Tuning a nanobody against the lineage-specific thermal regulator protein

The surface in question is a helical stretch of the lineage-specific thermal regulator protein, together with the loops around it. It offers a binder a mixture of charged, polar and greasy side chains. Nothing here has been measured: every structure and every effect on binding is a computer prediction.

The target: MPPSGDAPRVDVLPGTLEIIVLRVLATMGAQHAYGVAARIEQAADDAIRLNQGTLYPALVRLEQKGWIKGTWQTTENNREAKYYAITKAGTRGLAEQSEWWQRSAALVNRLLTDDAQ

The starting nanobody: QVQLVESGGGLVQAGGTLKLSCAASGSISSFGIMAWYRQAPGKQRELVASILSDGDTKYADSVKGRFTISKDNAENTLYLRMNSLKPEDTAVYYCKATEYGDDGNYDYWGQGTQVTVSS

Computed backbone of the complex, before any changes:
Amino acid sequence: MPPSGDAPRVDVLPGTLEIIVLRVLATMGAQHAYGVAARIEQAADDAIRLNQGTLYPALVRLEQKGWIKGTWQTTENNREAKYYAITKAGTRGLAEQSEWWQRSAALVNRLLTDDAQ
Amino acid sequence: QVQLVESGGGLVQAGGTLKLSCAASGSISSFGIMAWYRQAPGKQRELVASILSDGDTKYADSVKGRFTISKDNAENTLYLRMNSLKPEDTAVYYCKATEYGDDGNYDYWGQGTQVTVSS
Repeated sequence: MPPSGDAPRVDVLPGTLEIIVLRVLATMGAQHAYGVAARIEQAADDAIRLNQGTLYPALVRLEQKGWIKGTWQTTENNREAKYYAITKAGTRGLAEQSEWWQRSAALVNRLLTDDAQ
Repeated sequence: QVQLVESGGGLVQAGGTLKLSCAASGSISSFGIMAWYRQAPGKQRELVASILSDGDTKYADSVKGRFTISKDNAENTLYLRMNSLKPEDTAVYYCKATEYGDDGNYDYWGQGTQVTVSS
């Protein structure tokens, strides 16, 4: 049984998971779904917990946009897994979404720190 | 159902070295990520180091350069080599492994091993 006093979890904001998935695939290269989840959790110091009900819809949406492409491959443990790779369209999408996020975050931060006085 | 058992803790003087082991009851190659956490009395549990199935590692800033996480798939064991120990490293150290699946993710925790660093 883990001890009490765990650090607070951070939920992934709506609309940001796809940006994060694209970044992971751009950095790591082709990766299957649980590898993407493990990388996100490692990068976030376990502050974010992903499950299949959250990650798979994002992968489906990205694939439908043509921003990632899935192919079936046999893993080194002789199992079949669907590997996802970022496409050229996905690389452009990542750049656009990253810029949008930076502007949005800056706006929110300014509003939260601006005094109404 | 996987069990994790830590060992290798103990009392050591500052500047000393310890090697923690976490033995798994099954194959560790099936875990997407394994990690060491620690918790000092009255404090929140903190991540110390993590290792992905492909070997990529990450460390807390407070231990970087002093601690090394590693794993041995043949022995189904996760390790933490701790060098240059400080009194601030005194804590119960826990092993964690995450198994990812289609119907959800499962976390497994060990019971912990005490590390005490005297000045």

Residues are numbered sequentially along each chain, without an antibody numbering scheme. Each trial mutates the reference, meaning the best design so far. We begin with the starting nanobody, which cannot be placed on the target with confidence.

Problem: If the Ile51Asn/Tyr100Ile variant were made, would it lose grip on the target?

Solution: Yes, its predicted grip loosens. The mutations put a polar side chain into CDR2 and remove an aromatic ring from CDR3. Neither design has a trustworthy pose, so contacts cannot explain the decline, and the reference stays.

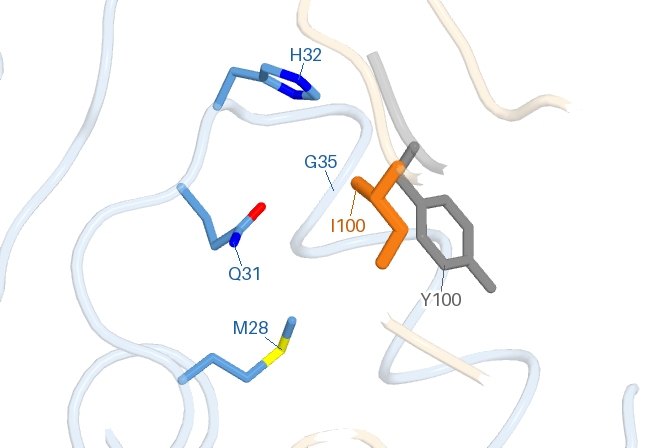
Tyr100Ile near target Met28, Gln31, His32 and Gly35, with the old binder laid onto the new pose, the old side chain gray, the new one orange and target residues blue. In every panel, a dashed line is a polar contact in that particular model; the text follows the consensus of the predictions, so the two can differ.

Problem: Is the Asp102Ser/Asp107Gln variant expected to keep, gain or lose binding?

Solution: It is likely to lose binding. Both mutations strip negative charge from CDR3, but with the placement uncertain before and after, we cannot tell what those charges face. We keep the starting design.

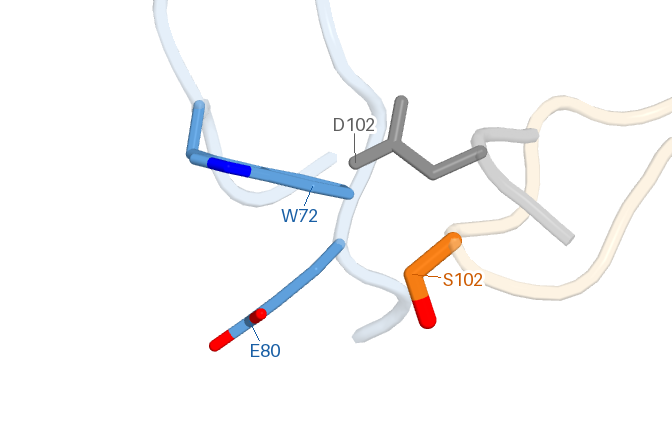
Asp102Ser near target Trp72 and Glu80, with the old binder laid onto the new pose.

Problem: If we introduce Gly101Arg/Asn105Ala, should we expect the binder to improve?

Solution: Yes, improvement is expected, and a credible pose emerges. In CDR3, Arg101 forms a backbone hydrogen bond with target Gln52, while Ala105 rests against target Arg49. A small methyl group may suit the hydrocarbon stretch of that arginine, though the two mutations cannot be judged separately. This variant becomes the reference.

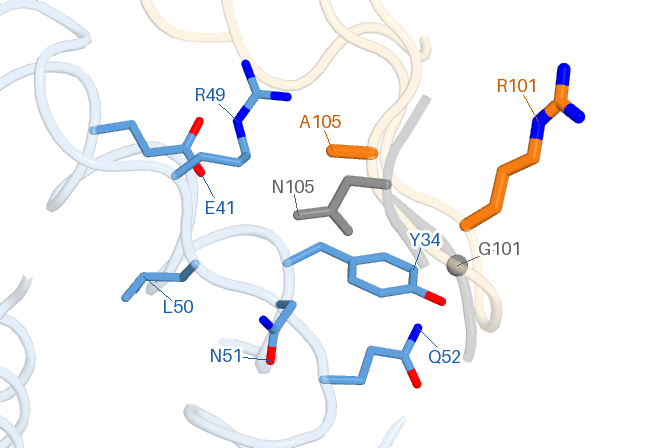
Gly101Arg/Asn105Ala with target Tyr34, Glu41, Arg49 and Gln52.

Problem: Would the Ser50Thr/Asp56Met variant lose grip on the target?

Solution: No, its predicted grip tightens greatly. In CDR2, Thr50 retains the serine's hydrogen bond to target Gln42. Position 56 keeps its backbone hydrogen bond to the same glutamine, but trades a salt bridge with target Arg39 for packing against Arg39 and Met28.

An exposed salt bridge competes with water and is often worth little, so covering greasy surface with a flexible methionine may be the better bargain. Threonine could contribute too. Both go into the new reference.

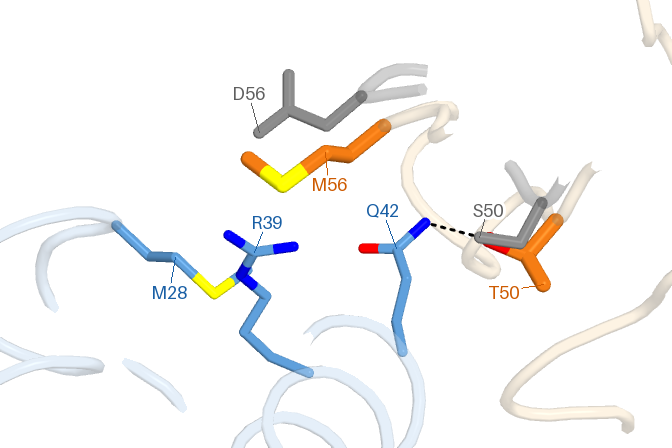
Ser50Thr/Asp56Met with target Met28, Arg39 and Gln42.

Problem: Should Met56Asp/Tyr100Lys keep, gain or lose binding?

Solution: It is likely to lose a great deal. Binder Asp56 restores the salt bridge with target Arg39 but gives up Met28. In the reference, binder Tyr100 lies against target Tyr34, Ala37, Ala38 and Glu41, and hydrogen bonds to that glutamate. Lysine forms a salt bridge with Glu41 and a hydrogen bond to the target's Leu50 backbone, but no longer packs against Ala38 or Glu41. Binder Asp102 also loses its backbone hydrogen bond to target Tyr34.

The new charge pairs apparently fail to repay the lost packing. The reference stands.

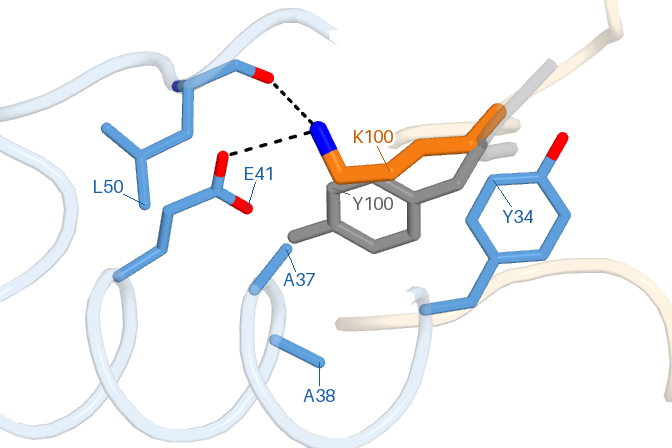
Tyr100Lys with target Tyr34, Ala37, Ala38, Glu41 and Leu50.

Problem: With Leu52Phe/Lys58Arg, should we expect a better binder?

Solution: No, expect a steep decline, with no reliable pose. In the reference's CDR2, Leu52 nestles against target Ala38, Arg39 and Gln42. Its neighbor in the loop, Lys58, lies along target Gln42, hydrogen bonds to the Ala43 backbone and pairs with Asp45. The replacements preserve greasiness and charge but add bulk, which this spot may not accommodate. Neither is kept.

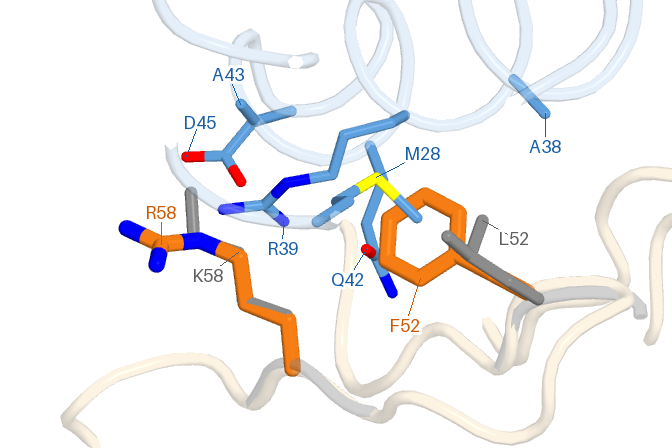
Leu52Phe/Lys58Arg laid onto the earlier pose, with target Ala38, Arg39, Gln42, Ala43 and Asp45.

Problem: If we made Asp54Ile/Lys58Tyr, would the grip loosen?

Solution: Yes, the predicted grip loosens sharply, and the pose becomes uncertain. Binder Asp54 only grazes target Met28 and Gln31, whereas Lys58 supplies the salt bridge to target Asp45, which tyrosine cannot make. That makes the lysine the likelier cause, without proving it. We discard the variant.

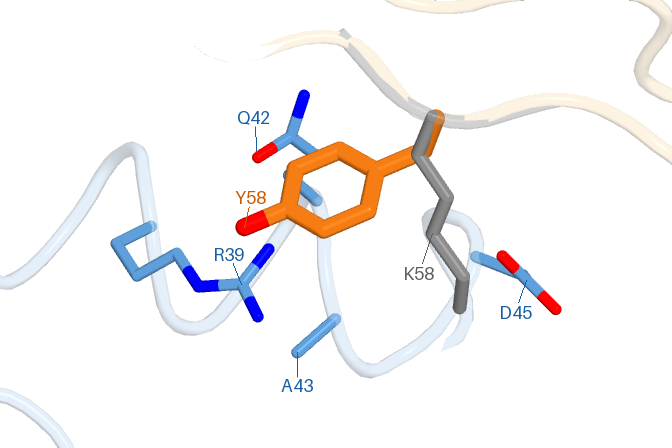
Lys58Tyr laid onto the earlier pose, with target Arg39, Gln42, Ala43 and Asp45.

Problem: What is expected of Lys96Asn/Thr98Val: binding kept, gained or lost?

Solution: A large loss is likely. At the base of CDR3, Lys96 forms a salt bridge with target Asp46 while sitting near the like-charged Arg49. Asparagine removes that repulsion but makes no lasting contact with the target. Val98 brushes target Arg49 much as the threonine does. The salt bridge seems to outweigh its awkward neighbor, although valine could also disturb the loop. The reference is unchanged.

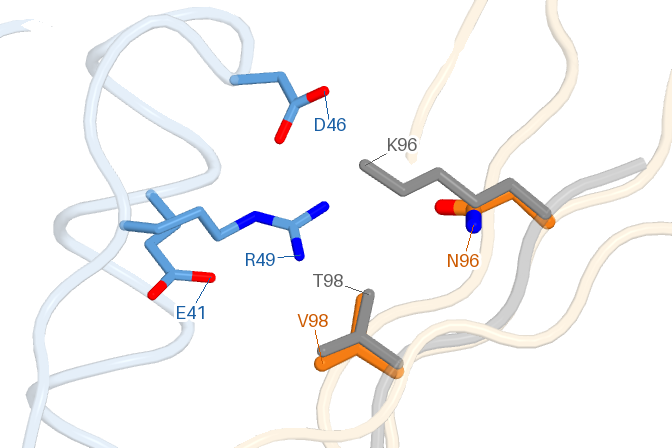
Lys96Asn/Thr98Val with target Glu41, Asp46 and Arg49.

Problem: If we introduce Gly32Ser/Tyr100Ser, should the binder improve?

Solution: No, expect a severe decline and no dependable placement. Gly32, in CDR1, just reaches target Ala38, so it has little contact to lose. Serine at binder position 100, however, is too small to span the patch from target Tyr34 to Glu41, which is the more plausible explanation. Both mutations are dropped.

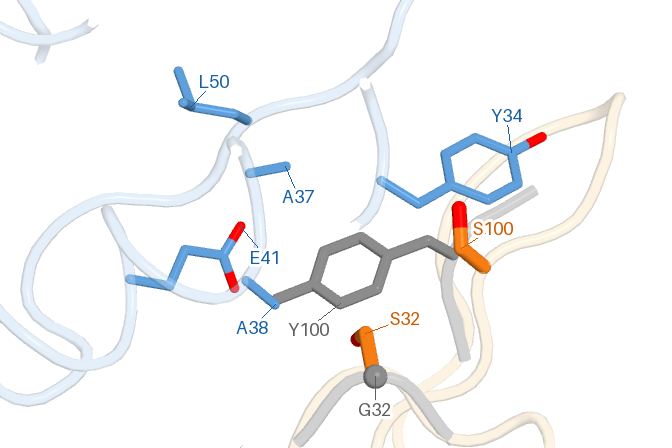
Gly32Ser/Tyr100Ser laid onto the earlier pose, with target Tyr34, Ala37, Ala38 and Glu41.

Problem: Would a Gly32Asn/Asp54Glu/Arg101Gly/Asp102Pro variant lose its grip?

Solution: No, its predicted grip tightens. Binder Asn32 now skims target Tyr34 as well as Ala38, and Glu54 adds a light touch on target Gly35 to those on Met28 and Gln31. Binder Arg101, by now only grazing target Tyr34 and Gln52, returns to glycine and grazes Tyr34 alone. Pro102 gives up the aspartate's hydrogen bonds to Tyr34 for slight contact with it and Gln52. Elsewhere, binder Leu52 gains packing on target Met28, while Tyr100 stops packing on target Glu41 but keeps the hydrogen bond.

These contacts do not clearly explain the gain. Glycine followed by proline may favor a useful turn in CDR3, but no single mutation can take the credit. All four enter the new reference.

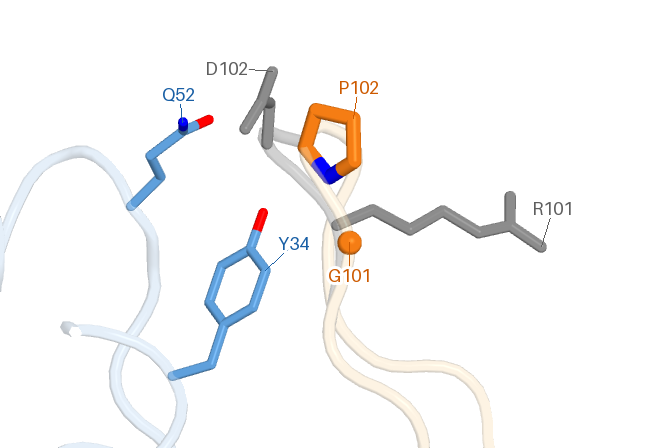
Arg101Gly/Asp102Pro with target Tyr34 and Gln52.

Problem: Is Thr57Tyr/Thr98Gly likely to keep, gain or lose binding?

Solution: It is likely to lose heavily, with no convincing pose. Binder Thr57 only brushes target Gln42, and Thr98 is similarly marginal at target Glu41 and Arg49. Such light contacts do not account for the result. Threonine favors extended strands, so perhaps these residues support the loops. The reference stays.

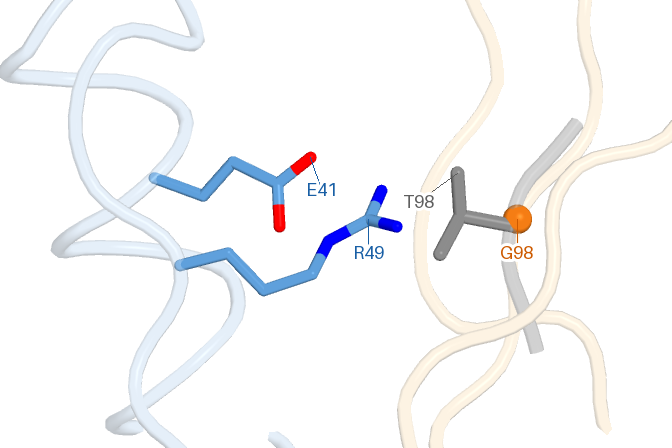
Thr98Gly laid onto the earlier pose, with target Glu41 and Arg49.

Problem: Should we expect an improvement from Tyr100Gln/Asp107Thr?

Solution: No, expect a large decline and a doubtful pose. Binder Tyr100 covers target Tyr34, Ala37 and Ala38, with hydrogen bonds to Glu41 and the Ala37 backbone. Glutamine can hydrogen bond but lacks the broad ring. Meanwhile, threonine cannot replace the salt bridge from binder Asp107 to target Arg49. Either loss could be responsible, and neither mutation is kept.

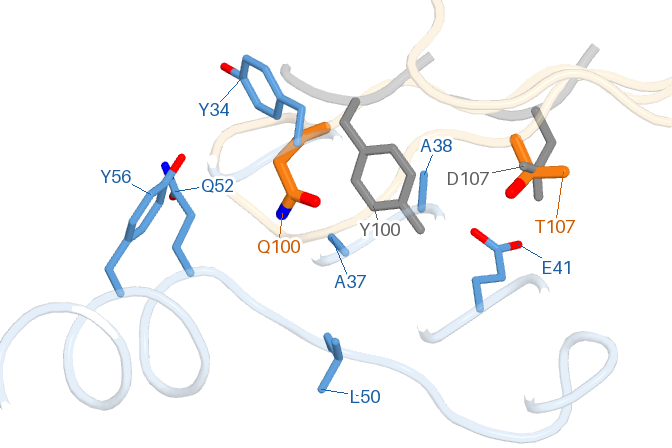
Tyr100Gln/Asp107Thr with target Tyr34, Ala37, Ala38 and Glu41.

Problem: If Pro102Arg/Ala105Thr were made, would it hold the target less firmly?

Solution: Yes, its predicted hold weakens greatly, and its position is no longer clear. Binder Pro102 makes only glancing contact with target Tyr34 and Gln52, but arginine would free the backbone there and add charge. Threonine may be too large or polar where binder Ala105 meets target Arg49. We retain the reference.

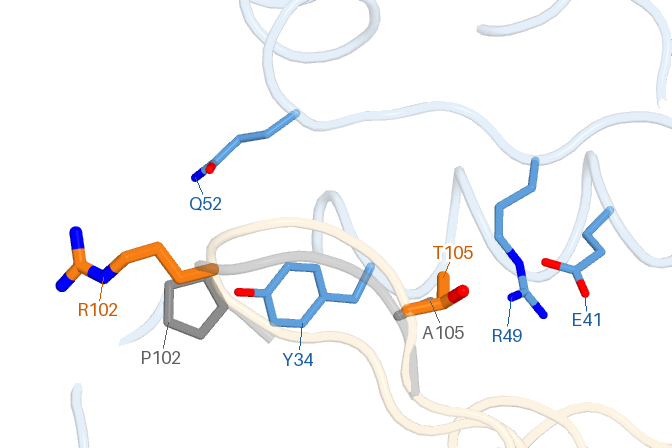
Pro102Arg/Ala105Thr laid onto the earlier pose, with target Tyr34, Arg49 and Gln52.

Problem: Is Asn32Trp/Leu52Phe expected to keep, gain or lose binding?

Solution: A major loss is likely, without a reliable pose. Binder Asn32 sits at the edge of target Tyr34 and Ala38, while Leu52 already fits against target Met28, Ala38, Arg39 and Gln42. Large rings could crowd this helix. Phe52 has now appeared in two declining variants, though never alone. The variant is set aside.

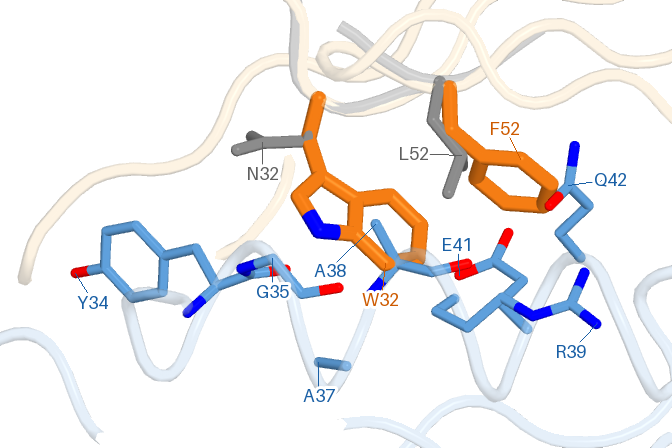
Asn32Trp/Leu52Phe laid onto the earlier pose, with target Tyr34, Ala38, Arg39 and Gln42.

Problem: If we introduce Glu54Tyr/Thr57Leu/Tyr100Ile/Gly101Ser, should the binder improve?

Solution: No, expect a deep decline and an unresolved pose. Binder Glu54, Thr57 and Gly101 touch the target only lightly, near Met28, Gln42 and Tyr34 respectively. Isoleucine at position 100 is greasy but has neither the tyrosine's flat face nor its hydroxyl. That is the most obvious loss, although the other mutations may alter loop shape. None is carried forward.

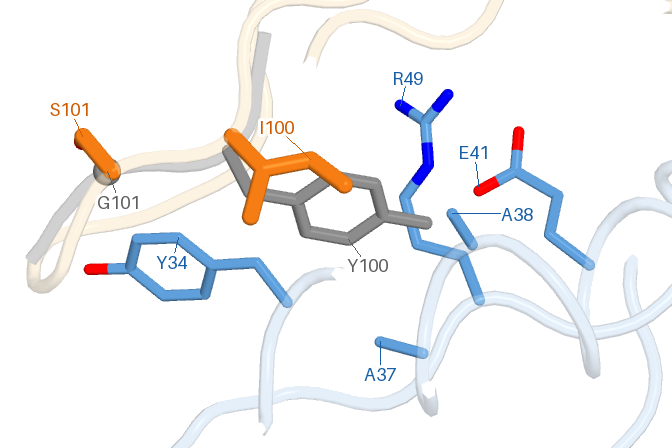
Tyr100Ile/Gly101Ser laid onto the earlier pose, with target Tyr34, Ala37, Ala38 and Glu41.

Problem: Would Thr50Met/Thr98Val/Tyr100Val/Ala105Ser lose grip on the target?

Solution: Yes, its predicted grip loosens drastically, and it cannot be placed with confidence. Binder Met50 lacks the hydroxyl that bonds to target Gln42, and Val100 lacks the ring. Ser105 brings polarity to the packing against target Arg49, while Val98 alters a marginal contact. The causes cannot be separated, and the reference stands.

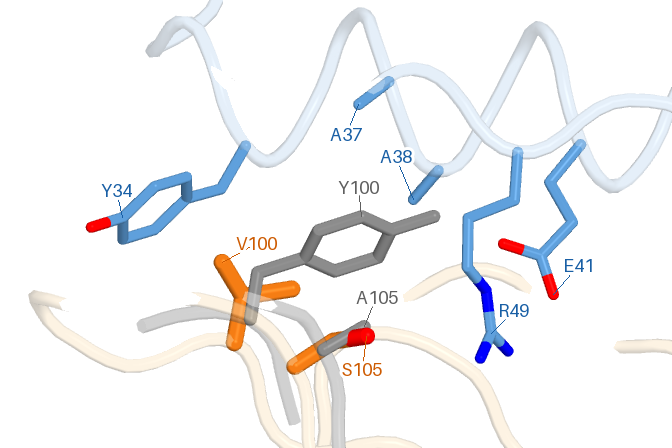
Tyr100Val/Ala105Ser laid onto the earlier pose, with target Tyr34, Ala37, Ala38, Glu41 and Arg49.

The best design overall is therefore the reference from the tenth trial, carrying Gly32Asn/Ser50Thr/Asp54Glu/Asp56Met/Asp102Pro/Asn105Ala. It is predicted to bind far better than the start, with a confidently modelled interface.

Its sequence: QVQLVESGGGLVQAGGTLKLSCAASGSISSFNIMAWYRQAPGKQRELVATILSEGMTKYADSVKGRFTISKDNAENTLYLRMNSLKPEDTAVYYCKATEYGPDGAYDYWGQGTQVTVSS

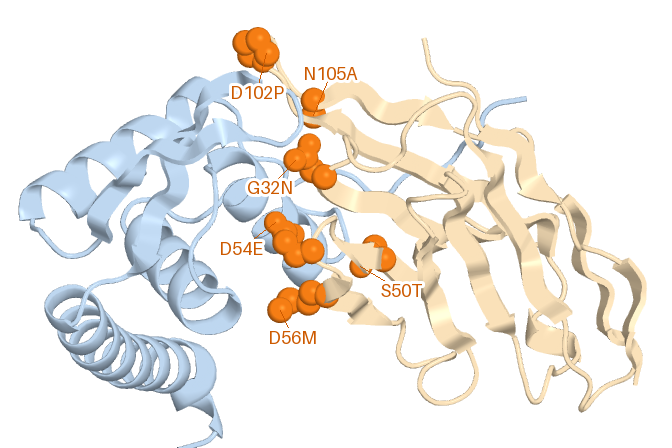
The final complex, with the target pale blue, the binder pale orange and side chains that differ from the start as orange spheres.

What does this target want? The predictions favor close packing along its helix from Tyr34 to Gln42. On the binder, that means tyrosine at 100, offering both ring and hydroxyl, and leucine at 52 and methionine at 56 against target Met28 and Arg39. Target Gln42 is a hub, met by binder Ile33, the Thr50 hydroxyl and the Met56 backbone.

Beside that patch, the predictions favor complementary charges: binder Lys58 for target Asp45, Lys96 for Asp46, and Asp107 for Arg49, with a small alanine at 105. The framework, untested here, contributes too. Binder Tyr37 bonds to target Asp46 and Leu47 packs on Asp45, while binder Gln39, Gln44, Arg45, Tyr94 and Trp109 hold the target's N-terminal loop.

They disfavor replacing binder Tyr100, enlarging positions 52, 58 or 105, removing those charges, and trading Met56 for a salt bridge. Even the lightly touching Thr57 and Thr98 may be best left alone. Because every mutation came with others, these preferences remain inferences from groups of changes.